Student: What strikes me about this site is a single arginine on a target loop, facing three acidic side chains of the binder. Before we discuss it, here are the two chains.
Target: MSSLYRPIVAIAGLNGSLGQQTLKALLSPEFINDFQLPIRVLTRNLSNLDGNVYYSADMAQYLYADYDDPEVLDAALEGVDVVINLLGMYPRSWIRLGEAAYRIGAKLYIPSEFGPDHRYFNYESPFAEKQVQSNHARGNGIKSVQIFCGIFMEHSIPSGGHLGIDLPGRRVTAVVQAGRPEPRVTFTSVRDVAMTIASVASRSPSSLPDTIRIAGDTWTLRQLGEYYQSLIGAGVHITTQDYSTFSQLVLDQNIPVLDQSISGHYQLAAGAGLLDYSNEWASAGMWQWRSIQHLLAGI
Starting binder: MTIEERLLEALEDFDEGFEELLEEYGIPEEEFEMLRELFKEVFRSNLFFYKLMVDADATEEELMDFVRRQGAFFIRVYLRRKR
Which arginine is it, and what surrounds it?

Tutor: It is R44 of the target, an NmrA-like domain-containing protein from Pezizales. In the starting model, binder D55, D57 and E62 all form salt bridges with it. Around that polar spot, binder helix 2 runs over a greasier area that includes target P256, V257 and I262, while helix 3 reaches target P91, E124 and Q260. A loop holding D55 and D57 joins the two helices. Keep in mind that every structure and every effect on binding here is a computed prediction; no laboratory measurement went into any of it.

Student: Take F48D, E61H and R76P together. Is this mutant a worse binder than the working design, which for now is the starting binder?

Tutor: Yes, it is predicted to bind far worse, so the starting binder stays. F48, on helix 2, rests against target S159 and H162. On helix 3, E61 pairs with target R92, though binder D68 sits close by with the same charge, and R76 pairs with target E124. The mutant has no dependable predicted placement, so its new contacts can't be read. A likely factor is proline's poor fit within a helix, but the three substitutions aren't separated.

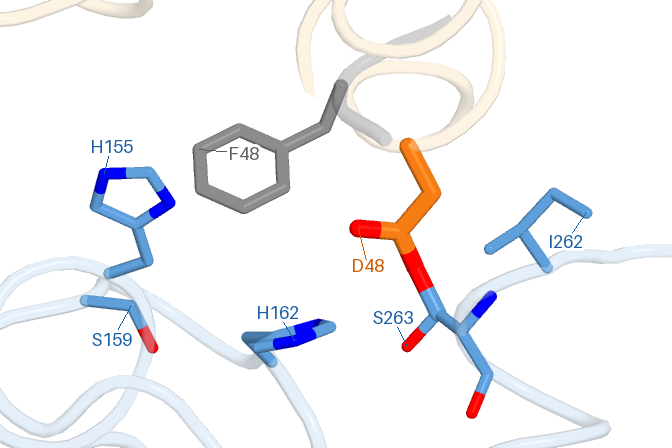
Close-up of F48D, with the old side chain in gray, the new one in orange and target residues H155, S159, H162, I262 and S263 in blue. Throughout, dashed lines are the polar contacts of just the one model drawn; the description keeps to bonds found in a majority of the models.

Student: Now D55K with E62Y. Where does that mutant stand relative to the working design in binding the target?

Tutor: Behind it, by a large predicted margin, and it is not carried forward. D55, in the loop, has a salt bridge with target R44, a side-chain hydrogen bond to the backbone of target G88 and a backbone hydrogen bond to target Y90. E62, at the start of helix 3, also pairs with R44 and hydrogen-bonds to target S93. The mutant's own contacts can't be trusted. Presumably a lysine near R44 sets two positive charges against each other, though E62Y may share the blame.

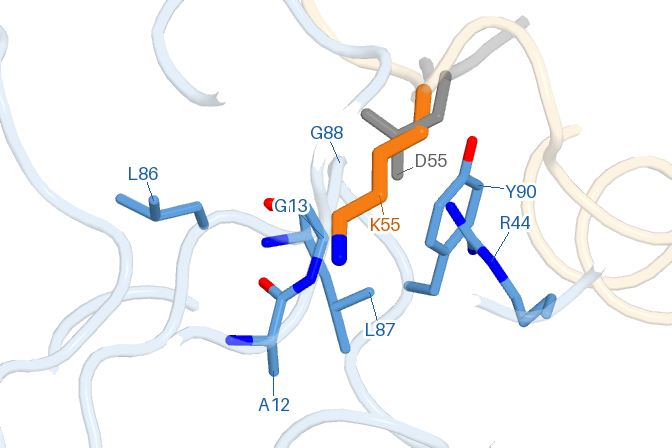
Close-up of D55K, laid onto the earlier design's pose, with target residues R44, L86, L87, G88 and Y90.

Student: L38I is a single substitution. Does it strengthen the binding of the binder to the target?

Tutor: No, binding gets much weaker in the prediction, and the working design is unchanged. L38 is on helix 2, where it lies against target P256. Isoleucine is just as greasy and the same size, differing only in where it branches. No reliable placement is predicted for the mutant, and that one contact doesn't explain so large a drop.

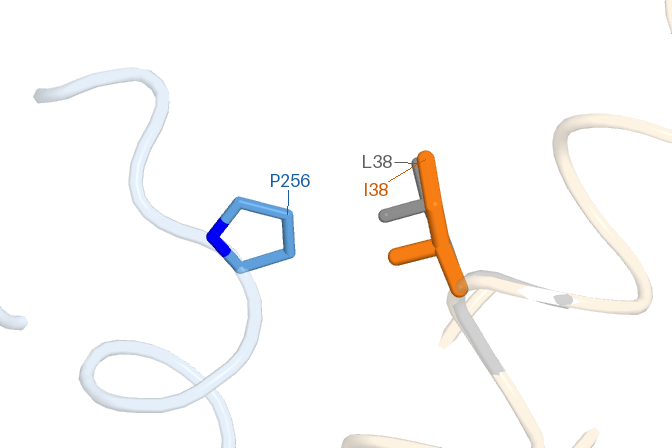
Close-up of L38I, laid onto the earlier design's pose, beside target residue P256.

Student: Next come F49D, A56P and G71A. Does this mutant gain or lose affinity compared with the working design?

Tutor: Neither; predicted affinity is about the same, so the starting binder remains the reference. F49, on helix 2, nestles among target H162, L163, I262, S263 and Y266. D49 keeps only I262 and a hydrogen bond to H162. In the loop, P56 touches target N15 more firmly than A56 does, while neighboring D57 loses its hydrogen bond to target T43. Position 71, on helix 3, has no lasting contact either way. Perhaps the polar bond to H162 makes up for some of the lost greasy contact, but the mixture hides each share.

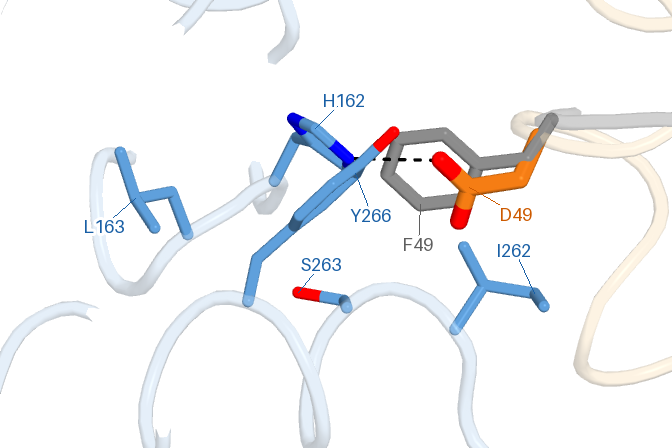
Close-up of F49D, with target residues H162, L163, I262, S263 and Y266.

Student: Consider L52S, A56N and D57N together. Is predicted binding lower or higher?

Tutor: Lower, and by a lot, so nothing is kept. L52, on helix 2, sits against target H155. A56 makes only slight contact with target N15. D57 carries more: hydrogen bonds to target N15 and T43, and a salt bridge with R44. The model finds no trustworthy position for the mutant. Asparagine has no charge to offer R44, which probably hurts, but L52S also removes a greasy side chain.

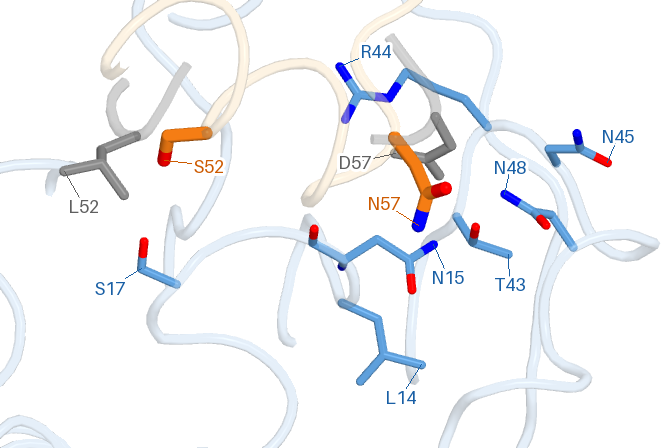
Close-up of D57N and L52S, laid onto the earlier design's pose, with target residues N15, S17, T43, R44 and N48.

Student: What about D57Q alone? Is the binder a worse binder after it than the working design is?

Tutor: Yes, far worse by prediction, and the working design stays put. This time the fall belongs to position 57 alone. Glutamine can still hydrogen-bond, but it is longer and uncharged, so it cannot keep the aspartate's salt bridge with target R44. That loss is the plainest inference, although the mutant's placement is too uncertain to show what replaces it.

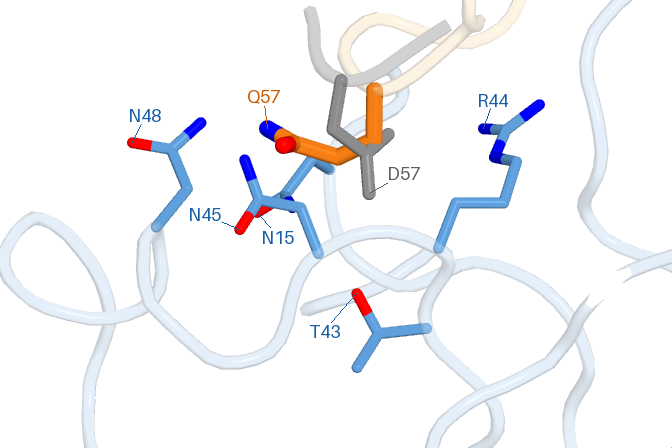
Close-up of D57Q, laid onto the earlier design's pose, with target residues N15, T43, R44, N45 and N48.

Student: And Y50W, also alone? Where does it stand relative to the working design?

Tutor: Well behind it, in the computed ranking, so Y50 stays. This helix 2 tyrosine lies against target I262. Tryptophan is aromatic too, but bulkier, and may not fit the space. With no dependable placement for the mutant, that remains a guess.

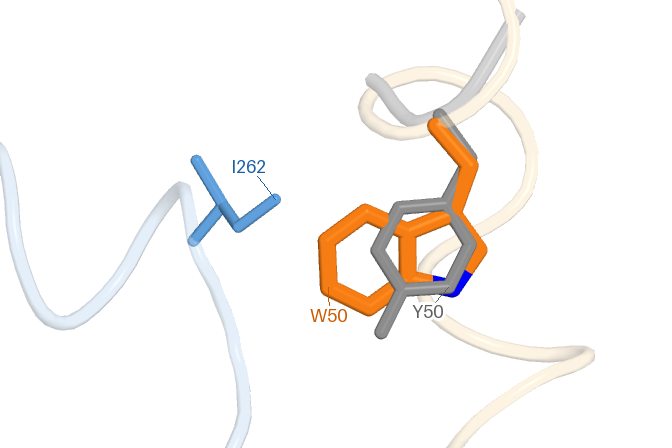
Close-up of Y50W, laid onto the earlier design's pose, next to target residue I262.

Student: Let's go to the loop just before helix 3, with A58V. Does it strengthen the binding?

Tutor: Yes, it is predicted to strengthen binding, and A58V becomes part of the working design. Both A58 and V58 rest against target Y90. Valine offers that ring a little more greasy surface, a modest but reasonable explanation, since the listed contact is otherwise the same.

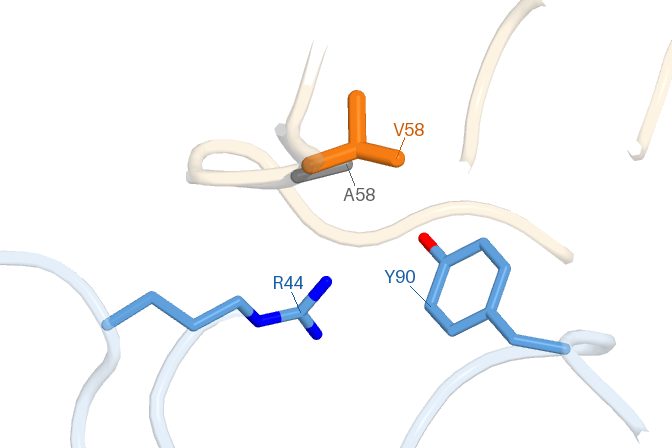
Close-up of A58V, with target residues R44 and Y90.

Student: Starting from the design with V58, try E61L, D65W and F73Q. Does the mutant gain or lose affinity?

Tutor: It loses affinity in the prediction, so V58 stays and these three are dropped. All sit on helix 3. L61 has no lasting contact and gives up the pairing with target R92. W65 grazes R92 just as D65 does. Q73 lets go of target E124, S125 and P126, which F73 covers, and nearby R76 loses its salt bridge with E124. The lost contacts plausibly account for the drop, but no one substitution can be held responsible.

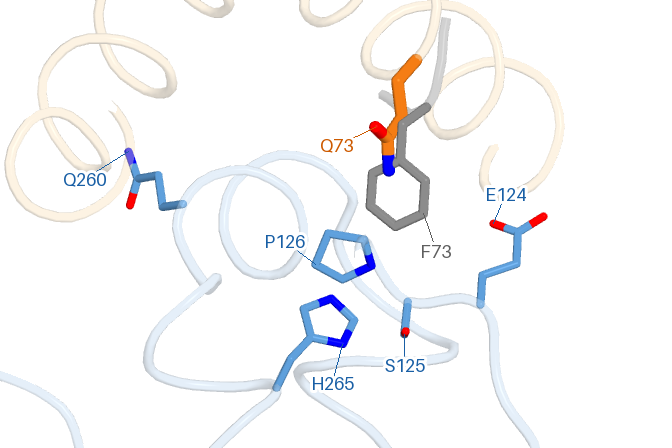
Close-up of F73Q, with target residues E124, S125, P126, Q260 and H265.

Student: Now V58G and F73A, on the same working design. Is predicted binding higher or lower?

Tutor: Higher, so both are carried forward. That is surprising from the contacts at the two sites: G58 only brushes target R44 and Y90, and A73 only brushes target S125 and Q260. Elsewhere, binder M53 now reaches target P126 and binder L63 reaches Y90, while A56 loses a backbone-to-backbone hydrogen bond with target N15. Smaller side chains may let the binder settle differently, but the contacts don't prove it, nor do they say which substitution helps.

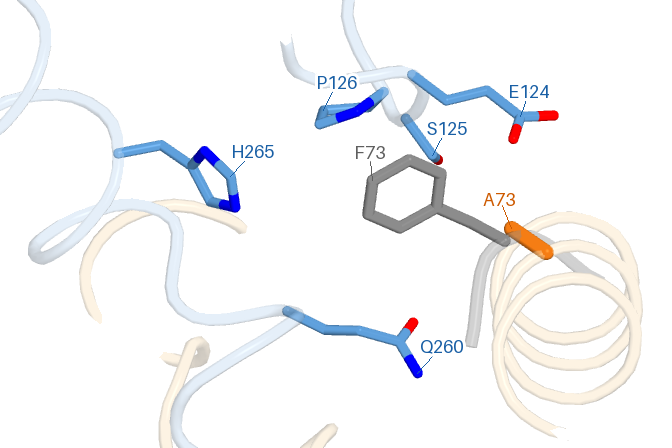
Close-up of F73A, with target residues E124, S125, P126, Q260 and H265.

Student: With G58 and A73 in place, look at L52R and G58F. Is this mutant a worse binder than the working design?

Tutor: Yes, much worse by prediction, and it is set aside. L52 touches target H155, and its backbone hydrogen-bonds to target S17. G58 is in light contact with target R44 and Y90. The mutant can't be placed with confidence. Both substitutions bring in a much larger side chain, so crowding is a fair suspicion, without showing which one does the damage.

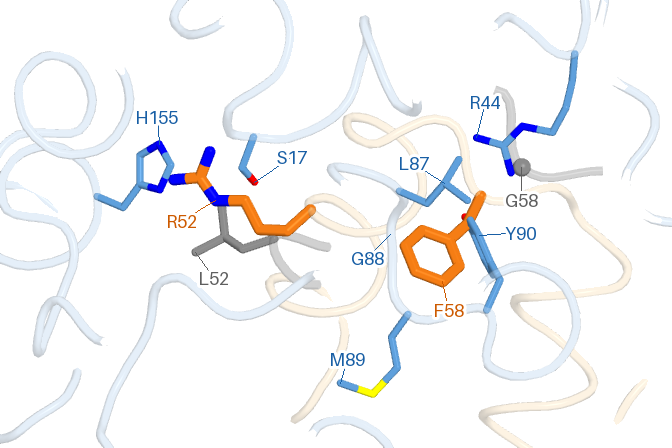
Close-up of L52R and G58F, laid onto the earlier design's pose, with target residues S17, R44, M89, Y90 and H155.

Student: K82R sits near the end of helix 3. Where does it stand relative to the working design?

Tutor: Level with it, in the prediction, so K82 is retained. Neither side chain makes a lasting contact with the target, and both are positively charged, so little change is unsurprising. Binder F49 does lose its touch on target Y266, with no clear predicted cost.

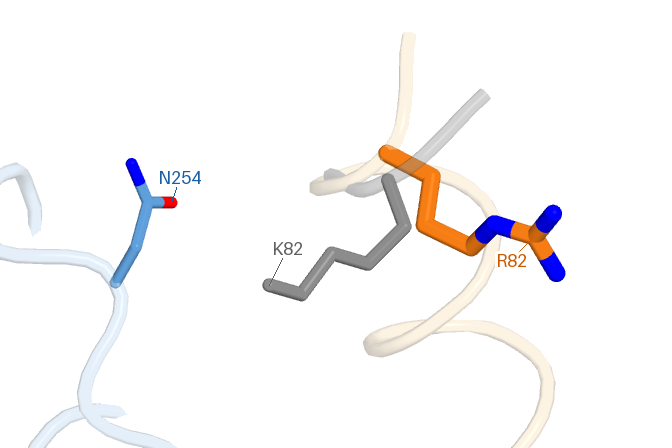
Close-up of K82R, near target residue N254.

Student: Then L52F with R81K. Does the pair strengthen the binding?

Tutor: No, predicted binding stays about the same, and the working design doesn't change. F52 keeps both the contact with target H155 and the backbone hydrogen bond to target S17. On helix 3, K81 loses R81's hydrogen bond to the backbone of target L251 but keeps the salt bridge with target D259. E61 also regains its pairing with target R92. Each swap preserves the basic character, greasy for greasy and positive for positive, which probably explains the tie.

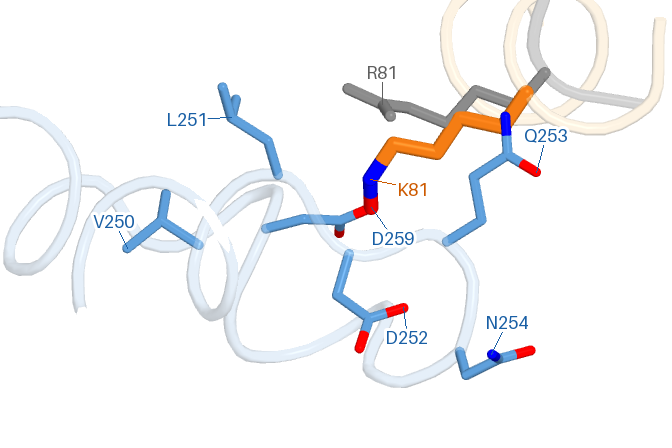
Close-up of R81K, with target residues L251, Q253, N254 and D259.

Student: Next, E41K, G58S and A73R together. Does this mutant gain or lose affinity compared with the working design?

Tutor: It gains affinity, according to the prediction, and all three are carried forward. S58 forms a hydrogen bond to target Y90. R73 spreads over target E124, S125 and P126, where A73 has little contact. K41, on helix 2, touches target V257 more lightly than E41 does. A56 regains its backbone bond with target N15, and R69 now hydrogen-bonds to the backbone of target M89, though M53 loses target I262 and D55 loses some contact with target G88 and Y90. A positive R73 beside the acidic E124 is a plausible help, but the three arrive together.

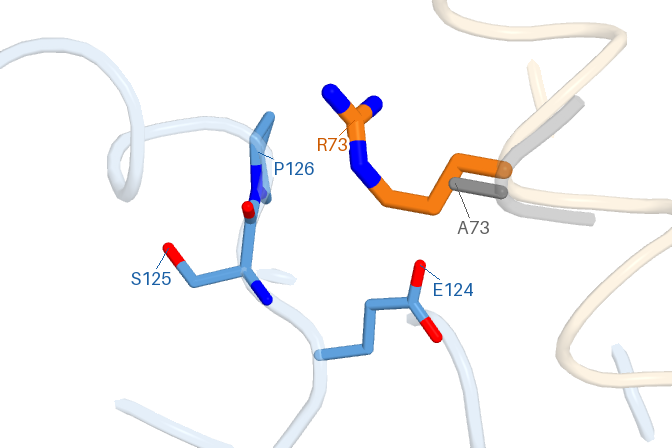
Close-up of A73R, with target residues E124, S125 and P126.

Student: From this design with K41, S58 and R73, try L38N and R73I. Is predicted binding lower or higher?

Tutor: Neither; it is essentially the same, so the working design keeps L38 and R73. N38 still rests against target P256. I73 keeps target P126 but gives up E124 and S125, and binder V77 also leaves E124. So a charge at 73 doesn't look essential, unless L38N offsets its loss. It is also odd that L38N is tolerated here when L38I alone fares so badly earlier; the contacts don't settle that.

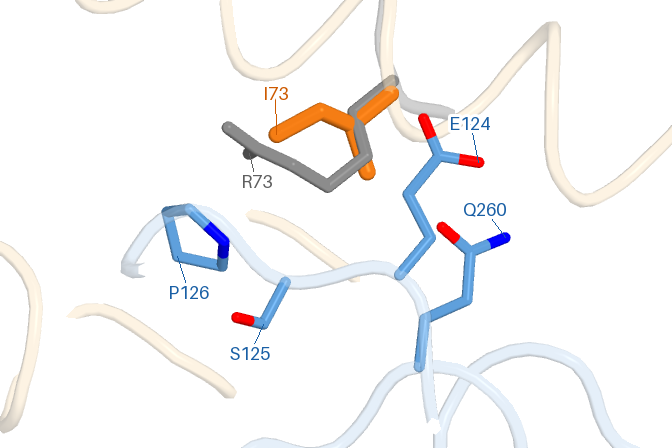
Close-up of R73I, with target residues E124, S125, P126 and Q260.

Student: Now F49T, R76Y and R80M. Is the binder a worse binder after these than the working design is?

Tutor: Yes, far worse by prediction, and none is kept. T49 holds on to target I262 but loses L163, S263 and Y266. Y76 still lies against target E124, yet its salt bridge is gone, and so is R80's, since M80 has no lasting contact. Binder R73 and V77 pull away from E124 as well. Losing two positive partners for one acidic residue is a likely contributor, alongside the smaller side chain at 49.

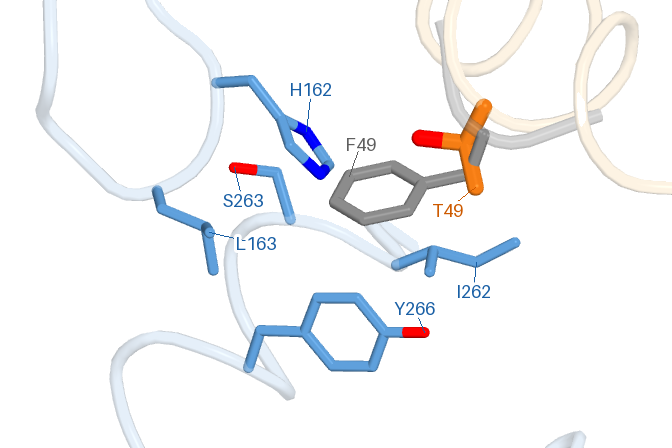
Close-up of F49T, with target residues H162, L163, I262, S263 and Y266.

Student: And M53L with D55Q? Where does that mutant stand relative to the working design?

Tutor: Behind it, in the prediction, so M53 and D55 remain. L53 keeps the backbone-to-backbone hydrogen bond with target M89, and the contacts with target M89 and F127, but loses P126. Q55 keeps its backbone hydrogen bond to target Y90 and gains a side-chain one to the backbone of target L86, yet its salt bridge with R44 disappears. Losing that charge pairing is the likelier reason, though M53L isn't tested apart.

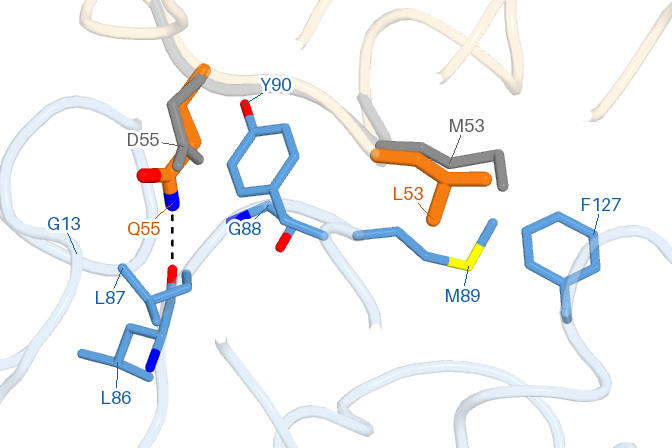
Close-up of D55Q and M53L, with target residues L86, L87, G88, M89, Y90 and F127.

Student: Which design comes out on top, then?

Tutor: The one carrying E41K, A58S and F73R relative to the starting binder. It is predicted to bind far better than that start, with a confidently modelled interface. Whether it truly binds is unknown.
Best design: MTIEERLLEALEDFDEGFEELLEEYGIPEEEFEMLRELFKKVFRSNLFFYKLMVDADSTEEELMDFVRRQGARFIRVYLRRKR

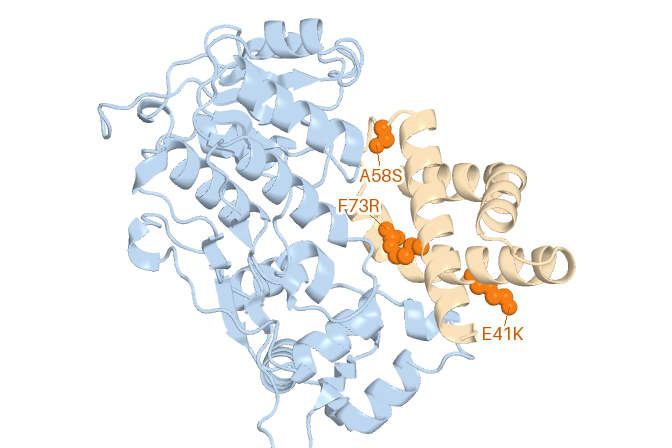
The whole final complex, with the target in pale blue, the binder in pale orange and the side chains that differ from the start as orange spheres.

Student: What does this target want from a binder?

Tutor: Above all, the predictions favor negative charge facing target R44. Position 57 gives the clearest evidence, because D57Q alone is predicted to be very damaging. D55 and E62 appear to serve the same end, but their substitutions are only tried in company. Keep acids there, and avoid lysine or neutral stand-ins.

On helix 2, the predictions favor Y50 against target I262, with tryptophan a poor replacement. Position 52 seems to want a greasy side chain near target H155: phenylalanine is tolerated, while serine and arginine appear only in mutants that fall far behind. F49 fills a greasy pocket, but its evidence is mixed, since aspartate sits in a mutant that holds level and threonine in one that collapses. Position 38 is puzzling too, so leaving its leucine alone is the cautious choice.

On helix 3, positive side chains at 76 and 80 suit target E124, and one at 81 suits target D259, where lysine seems to serve as well as arginine. Position 73 is more forgiving: arginine is in the best design, yet isoleucine appears in a mutant that ties with it. At 58, beside target Y90, small side chains do well, valine on its own and glycine or serine in combination, while phenylalanine appears only in a failure. So the predictions favor matching the charges first, keeping the greasy contacts on helix 2, and avoiding bulk where the loop meets Y90.